Engineer: The target's very first residue, a methionine, lies in the site where a 63-residue minibinder meets this transglycosylase.

Target: MKVTCDRCHKEFDNILKEKEKQIDGQCIIRTYLECPHCGEQYDVCYDSQSTLVLKKQIRRHTAMLGIIRDEHQYRRKLKDIEKKQKRLEREMKILQTKYCKYFEEKED

Starting binder: NRRRERLPRIELSERYGRQLLDPLGVNPDDVPEEEIPEAIRRRARGRSPNFILWVAFDVAQQQ

Structure prediction before any mutation:
Amino acid sequence: MKVTCDRCHKEFDNILKEKEKQIDGQCIIRTYLECPHCGEQYDVCYDSQSTLVLKKQIRRHTAMLGIIRDEHQYRRKLKDIEKKQKRLEREMKILQTKYCKYFEEKED
Amino acid sequence: NRRRERLPRIELSERYGRQLLDPLGVNPDDVPEEEIPEAIRRRARGRSPNFILWVAFDVAQQQ
Repeated sequence: MKVTCDRCHKEFDNILKEKEKQIDGQCIIRTYLECPHCGEQYDVCYDSQSTLVLKKQIRRHTAMLGIIRDEHQYRRKLKDIEKKQKRLEREMKILQTKYCKYFEEKED
Repeated sequence: NRRRERLPRIELSERYGRQLLDPLGVNPDDVPEEEIPEAIRRRARGRSPNFILWVAFDVAQQQ
């Protein structure tokens, strides 16, 4: 997947980086991209145990779409998947808002 | 916190085309090859950019 850096405008390959911290008694994982040309960082998502479980559920249910042959069952499964996706979107936004500041400070 | 929410520009349709349709709620059998880029853009509109990026990476890891 190609990405274009907003700072230096060069294209780079999408190599995800992860940083993990224990915050409020839970493991919070920051996933981000780093431009290899200028060093600018871009947040992709923040995860907790809850969002990781939800991501696994979404993967499982999406894979089931490939074997469903009945159109009504397919549409129902899609609707259920969309509900999980919207929940994941909300939870990831909450985690970003709450925890992004913990990853801005450099280790002293 | 604009820096933490900003995402780079992403070209989703060039590499993952048809594989993105199911996760985005489009039946792949209903979409001619030439319409896939627009179908992806239409389904991505209004969704969280972070979620769309995660879907793309999840699809890429399955290859």

Analyst: Every structure and binding outcome here is predicted, and none is measured.

Engineer: The binder's loop residue Asn1 only grazes target Glu104. What does Asn1Gly do to the strength of the complex?

Analyst: Nothing notable is predicted, so the start remains the working design. Glycine finds no lasting contact, and binder Arg3 loses its salt bridge to target Glu40 at little apparent cost.

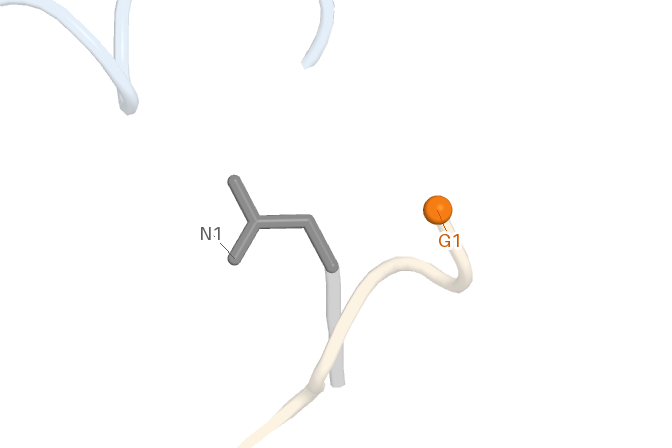
Asn1Gly, with no target residue near enough to draw; close-ups show old side chains gray, new ones orange and target residues blue. These views use one predicted model apiece and draw its polar contacts as dashes; the discussion ignores those that don't recur across predictions.

Engineer: Binder Phe51, in helix 3, rests against target Gln85, Leu88, Glu89 and Met92. What's the effect of Phe51Ile on binding?

Analyst: Negative, by prediction. No reliable placement emerges, but isoleucine may cover this target helix less well than a broad ring.

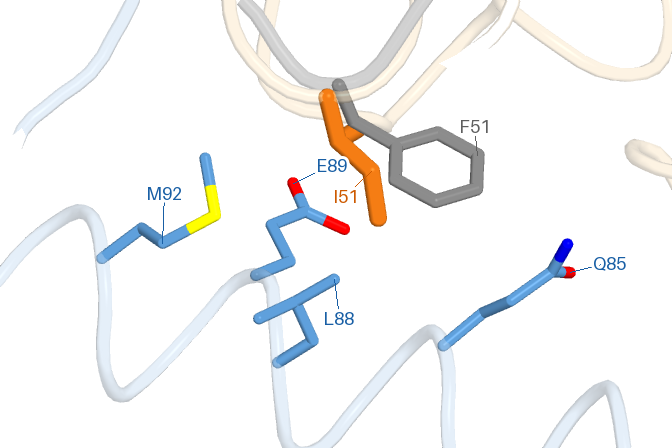
Phe51Ile beside target Gln85, Leu88, Glu89 and Met92.

Engineer: Back at the position brushing target Glu104, what happens when the binder carries Asn1Tyr?

Analyst: Predicted binding stays about level, though the pose is uncertain. With glycine also neutral, size seems unimportant here. Asn1 stays.

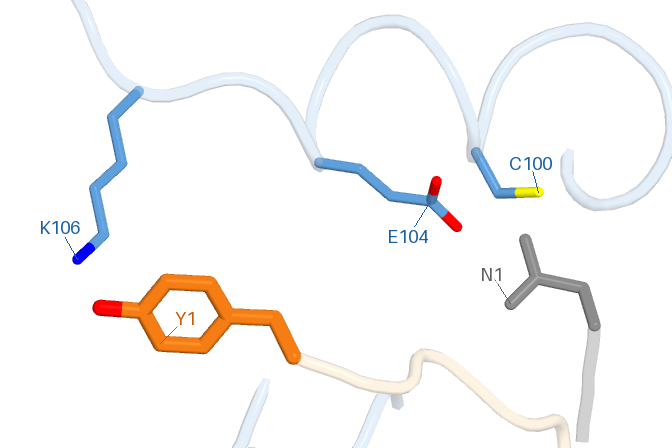
Asn1Tyr overlaid on the earlier pose, near target Cys100, Glu104 and Lys106.

Engineer: Binder loop residue Arg4 hydrogen-bonds to the target's Phe103 backbone, touches its Glu104 and lies near its Arg30. What's the likely effect of Arg4Ser?

Analyst: A predicted gain, making this the working design. The serine's backbone hydrogen-bonds to target Gln96, and the residue touches target Cys100. Binder Arg6 settles against target Glu40 and Tyr42. Relief of charge repulsion may explain it, although binder Arg3 now approaches target Arg30 and loses its bridge to Glu40.

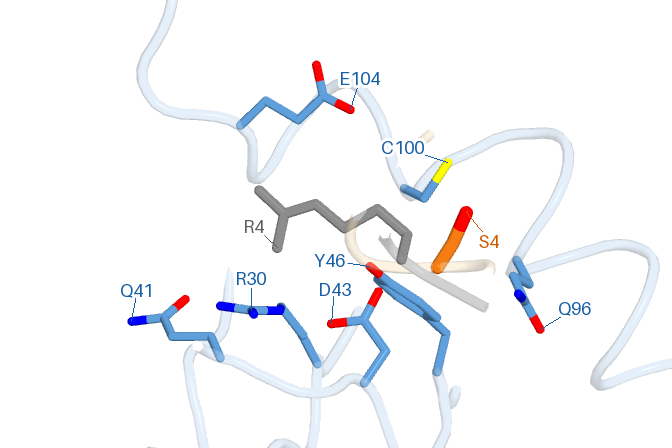
Arg4Ser among target Arg30, Gln96, Cys100 and Glu104.

Engineer: Binder Pro23, in helix 1, touches target Thr62, and its backbone hydrogen-bonds to target Gln85. What does Pro23Leu do to the complex?

Analyst: It's predicted to weaken it, leaving the pose unresolved. Proline's rigidity may help shape this stretch.

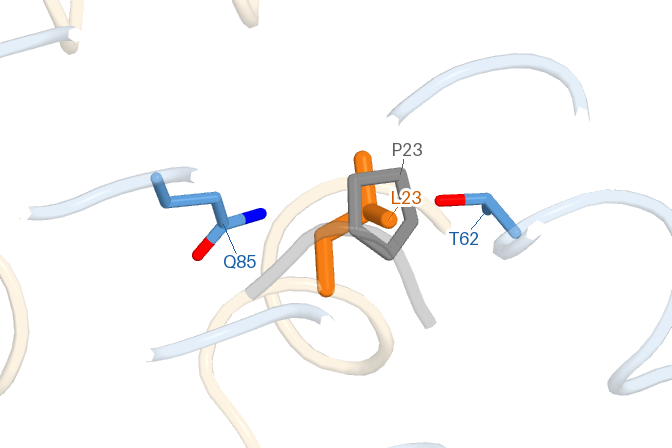
Pro23Leu beside target Thr62 and Gln85.

Engineer: Binder Phe51 now lies against target Gln85, Leu88 and Glu89. What's the effect of Phe51Ser, briefly?

Analyst: Strongly negative in the prediction. The geometry is uncertain, but small, polar serine presumably cannot replace the ring's nonpolar surface.

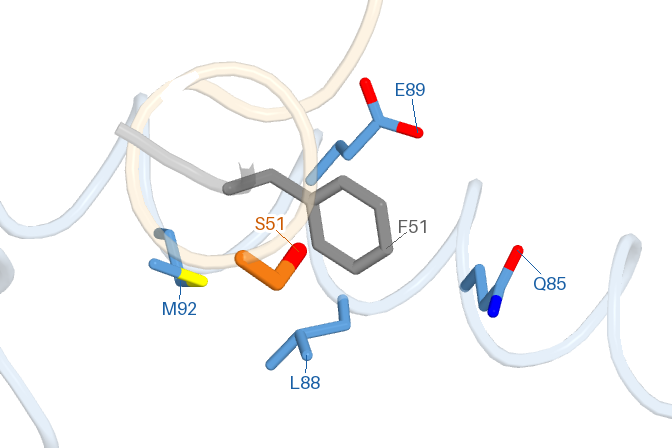
Phe51Ser overlaid on the earlier pose, with target Gln85, Leu88, Glu89 and Met92.

Engineer: Binder loop residue Arg47 hydrogen-bonds to target Gln85 and forms a salt bridge with target Glu89. What happens with Arg47Gln?

Analyst: Predicted binding deteriorates sharply, with no dependable pose. Shorter, neutral glutamine cannot make a salt bridge, which probably matters.

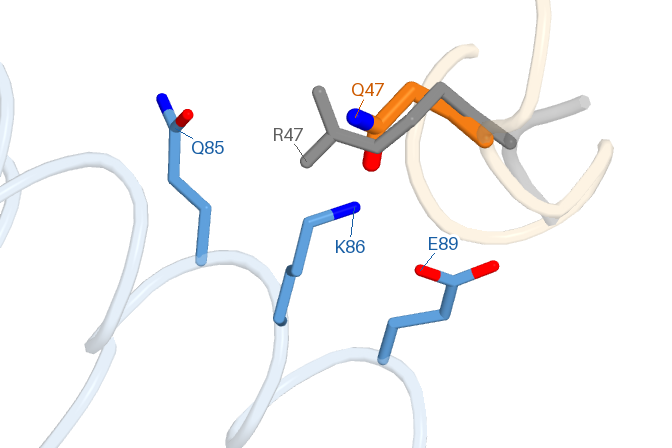
Arg47Gln near target Gln85, Lys86 and Glu89.

Engineer: Binder Asn50, in helix 3, hydrogen-bonds to the backbone of target Asp43 and Val44 and nestles against that valine. What's the likely effect of Asn50Tyr?

Analyst: A large predicted loss. The placement is unclear, but tyrosine may be too bulky where a compact amide meets the target strand.

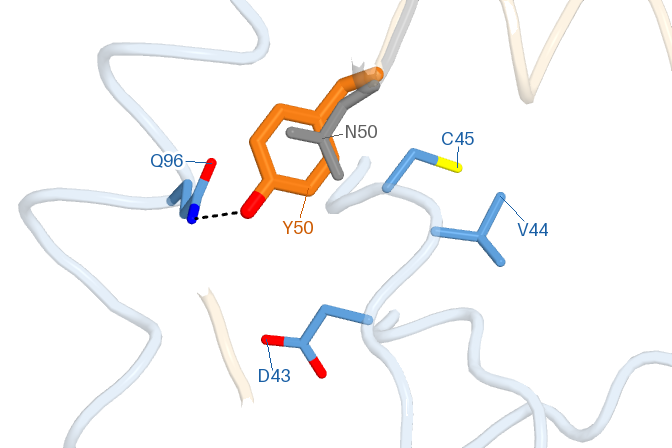
Asn50Tyr with target Asp43, Val44, Cys45 and Gln96.

Engineer: What does Phe51Val do to the complex, replacing the binder's ring against target Gln85, Leu88 and Glu89?

Analyst: It's expected to weaken it greatly, and no clear pose emerges. Isoleucine and serine also lose, suggesting that this site needs breadth as well as hydrophobicity.

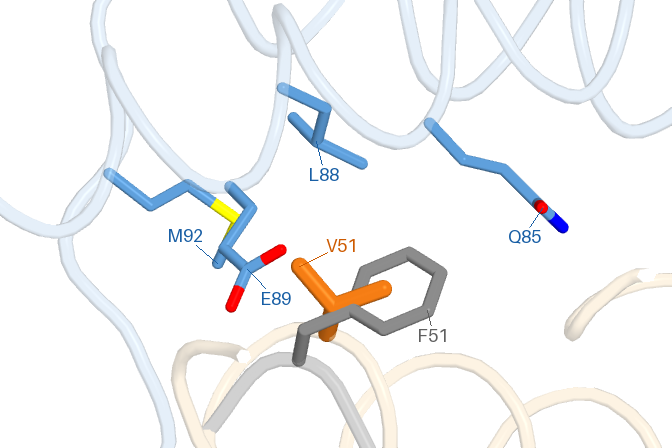
Phe51Val facing target Gln85, Leu88, Glu89 and Met92.

Engineer: Binder Ala56, in helix 3, touches target Met1. What's the effect of Ala56Gln, in short?

Analyst: Very negative, as computed. Without a trustworthy structure, crowding of the methionine by a longer, polar side chain is only an inference.

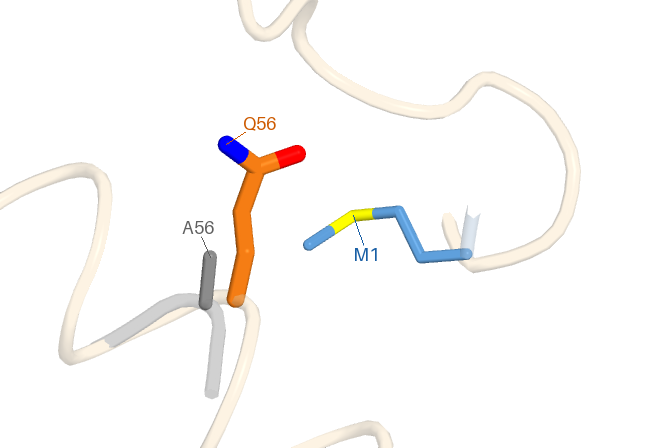
Ala56Gln beside target Met1.

Engineer: Binder loop residue Pro28 just brushes target Tyr74. What happens with Pro28Ser?

Analyst: Modelled binding deteriorates, and the pose is uncertain. So faint a contact doesn't explain it; perhaps proline steadies the loop.

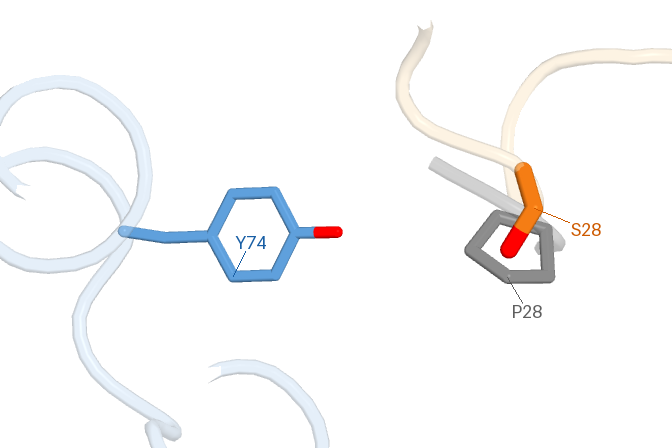
Pro28Ser near target Tyr74.

Engineer: What's the likely effect of Arg47Asn, at the binder position linking target Gln85 and Glu89?

Analyst: A large predicted loss, with no settled arrangement. Like glutamine, asparagine lacks the charge and reach that seem to suit Glu89.

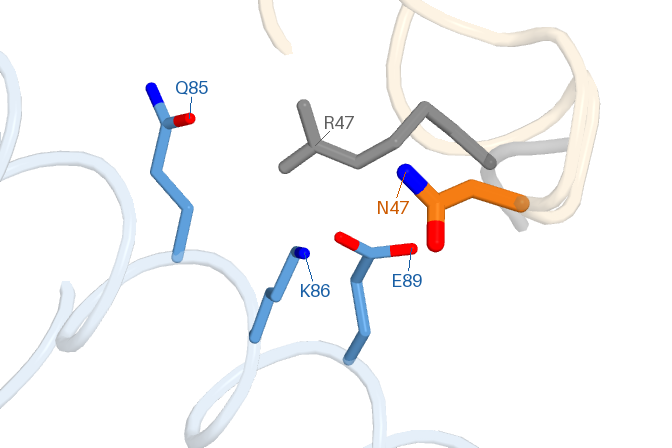
Arg47Asn overlaid on the earlier pose, with target Gln85, Lys86 and Glu89.

Engineer: Binder Asp22, in helix 1, touches target Leu65 and hydrogen-bonds to target Tyr74. What does Asp22Glu do to the complex?

Analyst: Nothing notable to its predicted strength, so Asp22 stays. Glutamate keeps the same charge and contacts, which probably explains the tie.

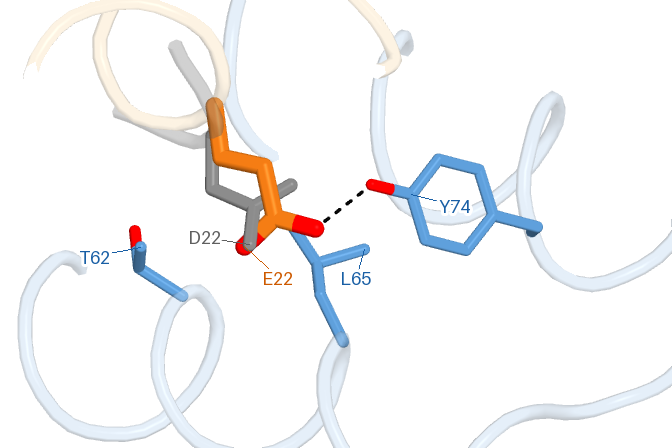
Asp22Glu with target Thr62, Leu65 and Tyr74.

Engineer: Ile10, on the binder's strand, sits against target Met1 and Val3. What's the effect of Ile10Tyr?

Analyst: Negative, as modelled. The pose is unreliable, but a large ring may fit there less well than a branched aliphatic group.

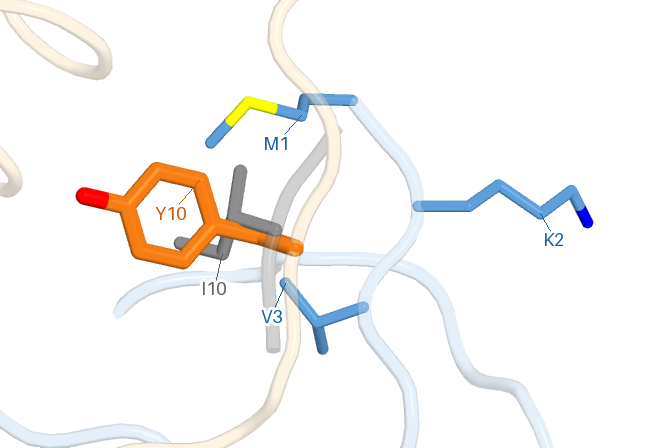
Ile10Tyr beside target Met1, Lys2 and Val3.

Engineer: Binder Asp22 still meets target Leu65 and Tyr74. What happens with Asp22Arg?

Analyst: Predicted binding improves, and the replacement joins Arg4Ser in the working design. Arginine lies against target Thr62 and Leu65, giving up the Tyr74 hydrogen bond, while some packing elsewhere lapses. Since glutamate changes little, arginine's greater reach or its charge may be responsible.

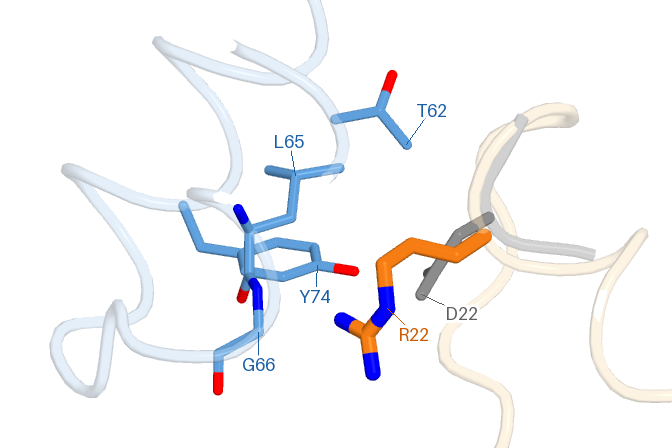
Asp22Arg with target Thr62, Leu65, Gly66 and Tyr74.

Engineer: Binder Arg47 keeps its bonds to target Gln85 and Glu89, and now touches the target's like-charged Lys86. What's the likely effect of Arg47Met?

Analyst: A predicted loss. Methionine rests on Glu89 without the salt bridge or the Gln85 hydrogen bond. Those apparently outweigh any repulsion from Lys86, consistent with the other neutral replacements.

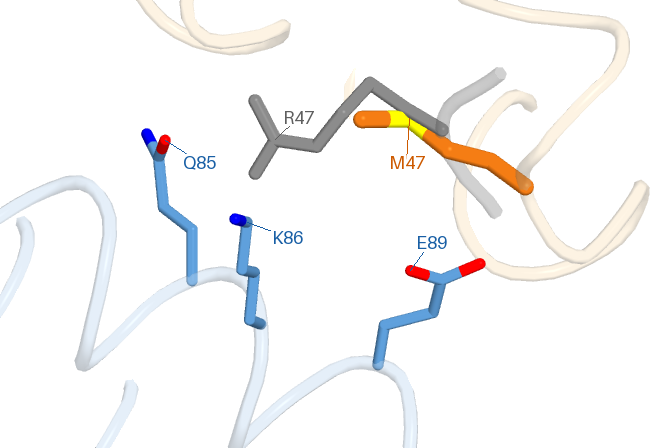
Arg47Met near target Gln85, Lys86 and Glu89.

Engineer: Binder Pro23 still contacts target Thr62 and Gln85. With Arg22 beside it, what does Pro23Leu do to the complex?

Analyst: It weakens it again in the prediction. Leucine keeps both contacts; binder Trp54 leaves target Ile58, while other contacts form. That doesn't clearly explain the loss, so proline's backbone constraint remains a plausible reason.

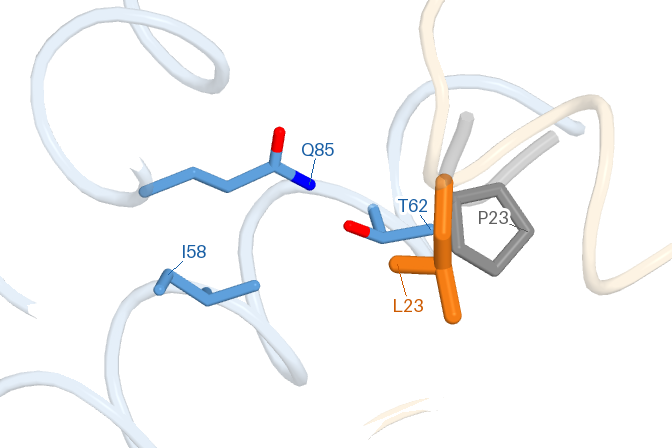
Pro23Leu with target Ile58, Thr62 and Gln85.

Engineer: Binder Tyr16, in helix 1, touches target Met1 in the starting design but has no stable target partner now. What's the effect of Tyr16Glu, briefly?

Analyst: Strongly positive by prediction, and it's carried forward. Glutamate lies against Met1 and hydrogen-bonds to its backbone, perhaps favored by the positive amino terminus. Binder Glu11 pairs backbones with target Lys2, and binder Arg6 engages target Glu40 and Gln41. Those also appear with Pro23Leu, so the Met1 contact is the likelier cause.

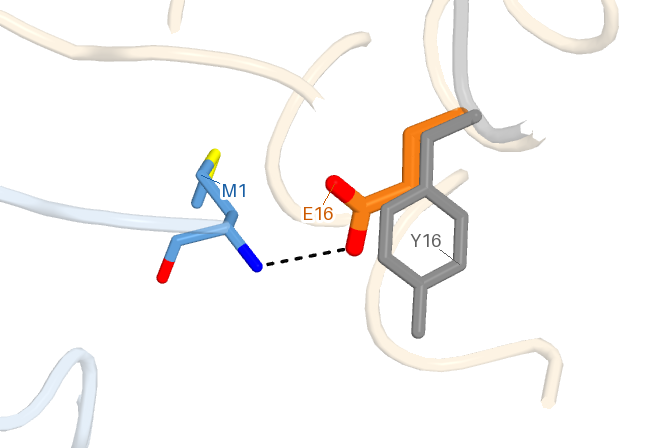
Tyr16Glu beside target Met1.

Engineer: Which design ranks best overall?

Analyst: The one carrying Arg4Ser, Tyr16Glu and Asp22Arg, predicted to bind far better than the start, with a confidently modelled interface.

Its sequence: NRRSERLPRIELSEREGRQLLRPLGVNPDDVPEEEIPEAIRRRARGRSPNFILWVAFDVAQQQ

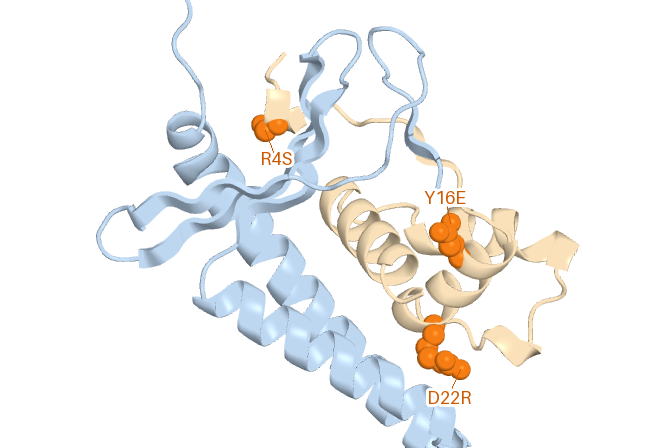
The whole final complex, target pale blue and binder pale orange, with side chains that differ from the start as orange spheres.

Engineer: What does this target want from a binder?

Analyst: Around target Met1, the predictions favor an acidic side chain at binder position 16, aliphatic Ile10 and small Ala56. Along the target's helices, they favor the binder's aromatic Phe51 against Leu88, positive Arg47 opposite Glu89, and long Arg22 with rigid Pro23 at Thr62. Compact, polar Asn50 suits the backbone of target Val44, and serine is preferred to arginine at binder position 4. Binder Trp54, Phe57 and Asp58 also line the interface, though no round tests them.

The predictions argue against shrinking the binder's Phe51, neutralizing its Arg47, adding bulk at its positions 10, 50 or 56, or giving up its prolines at 23 and 28.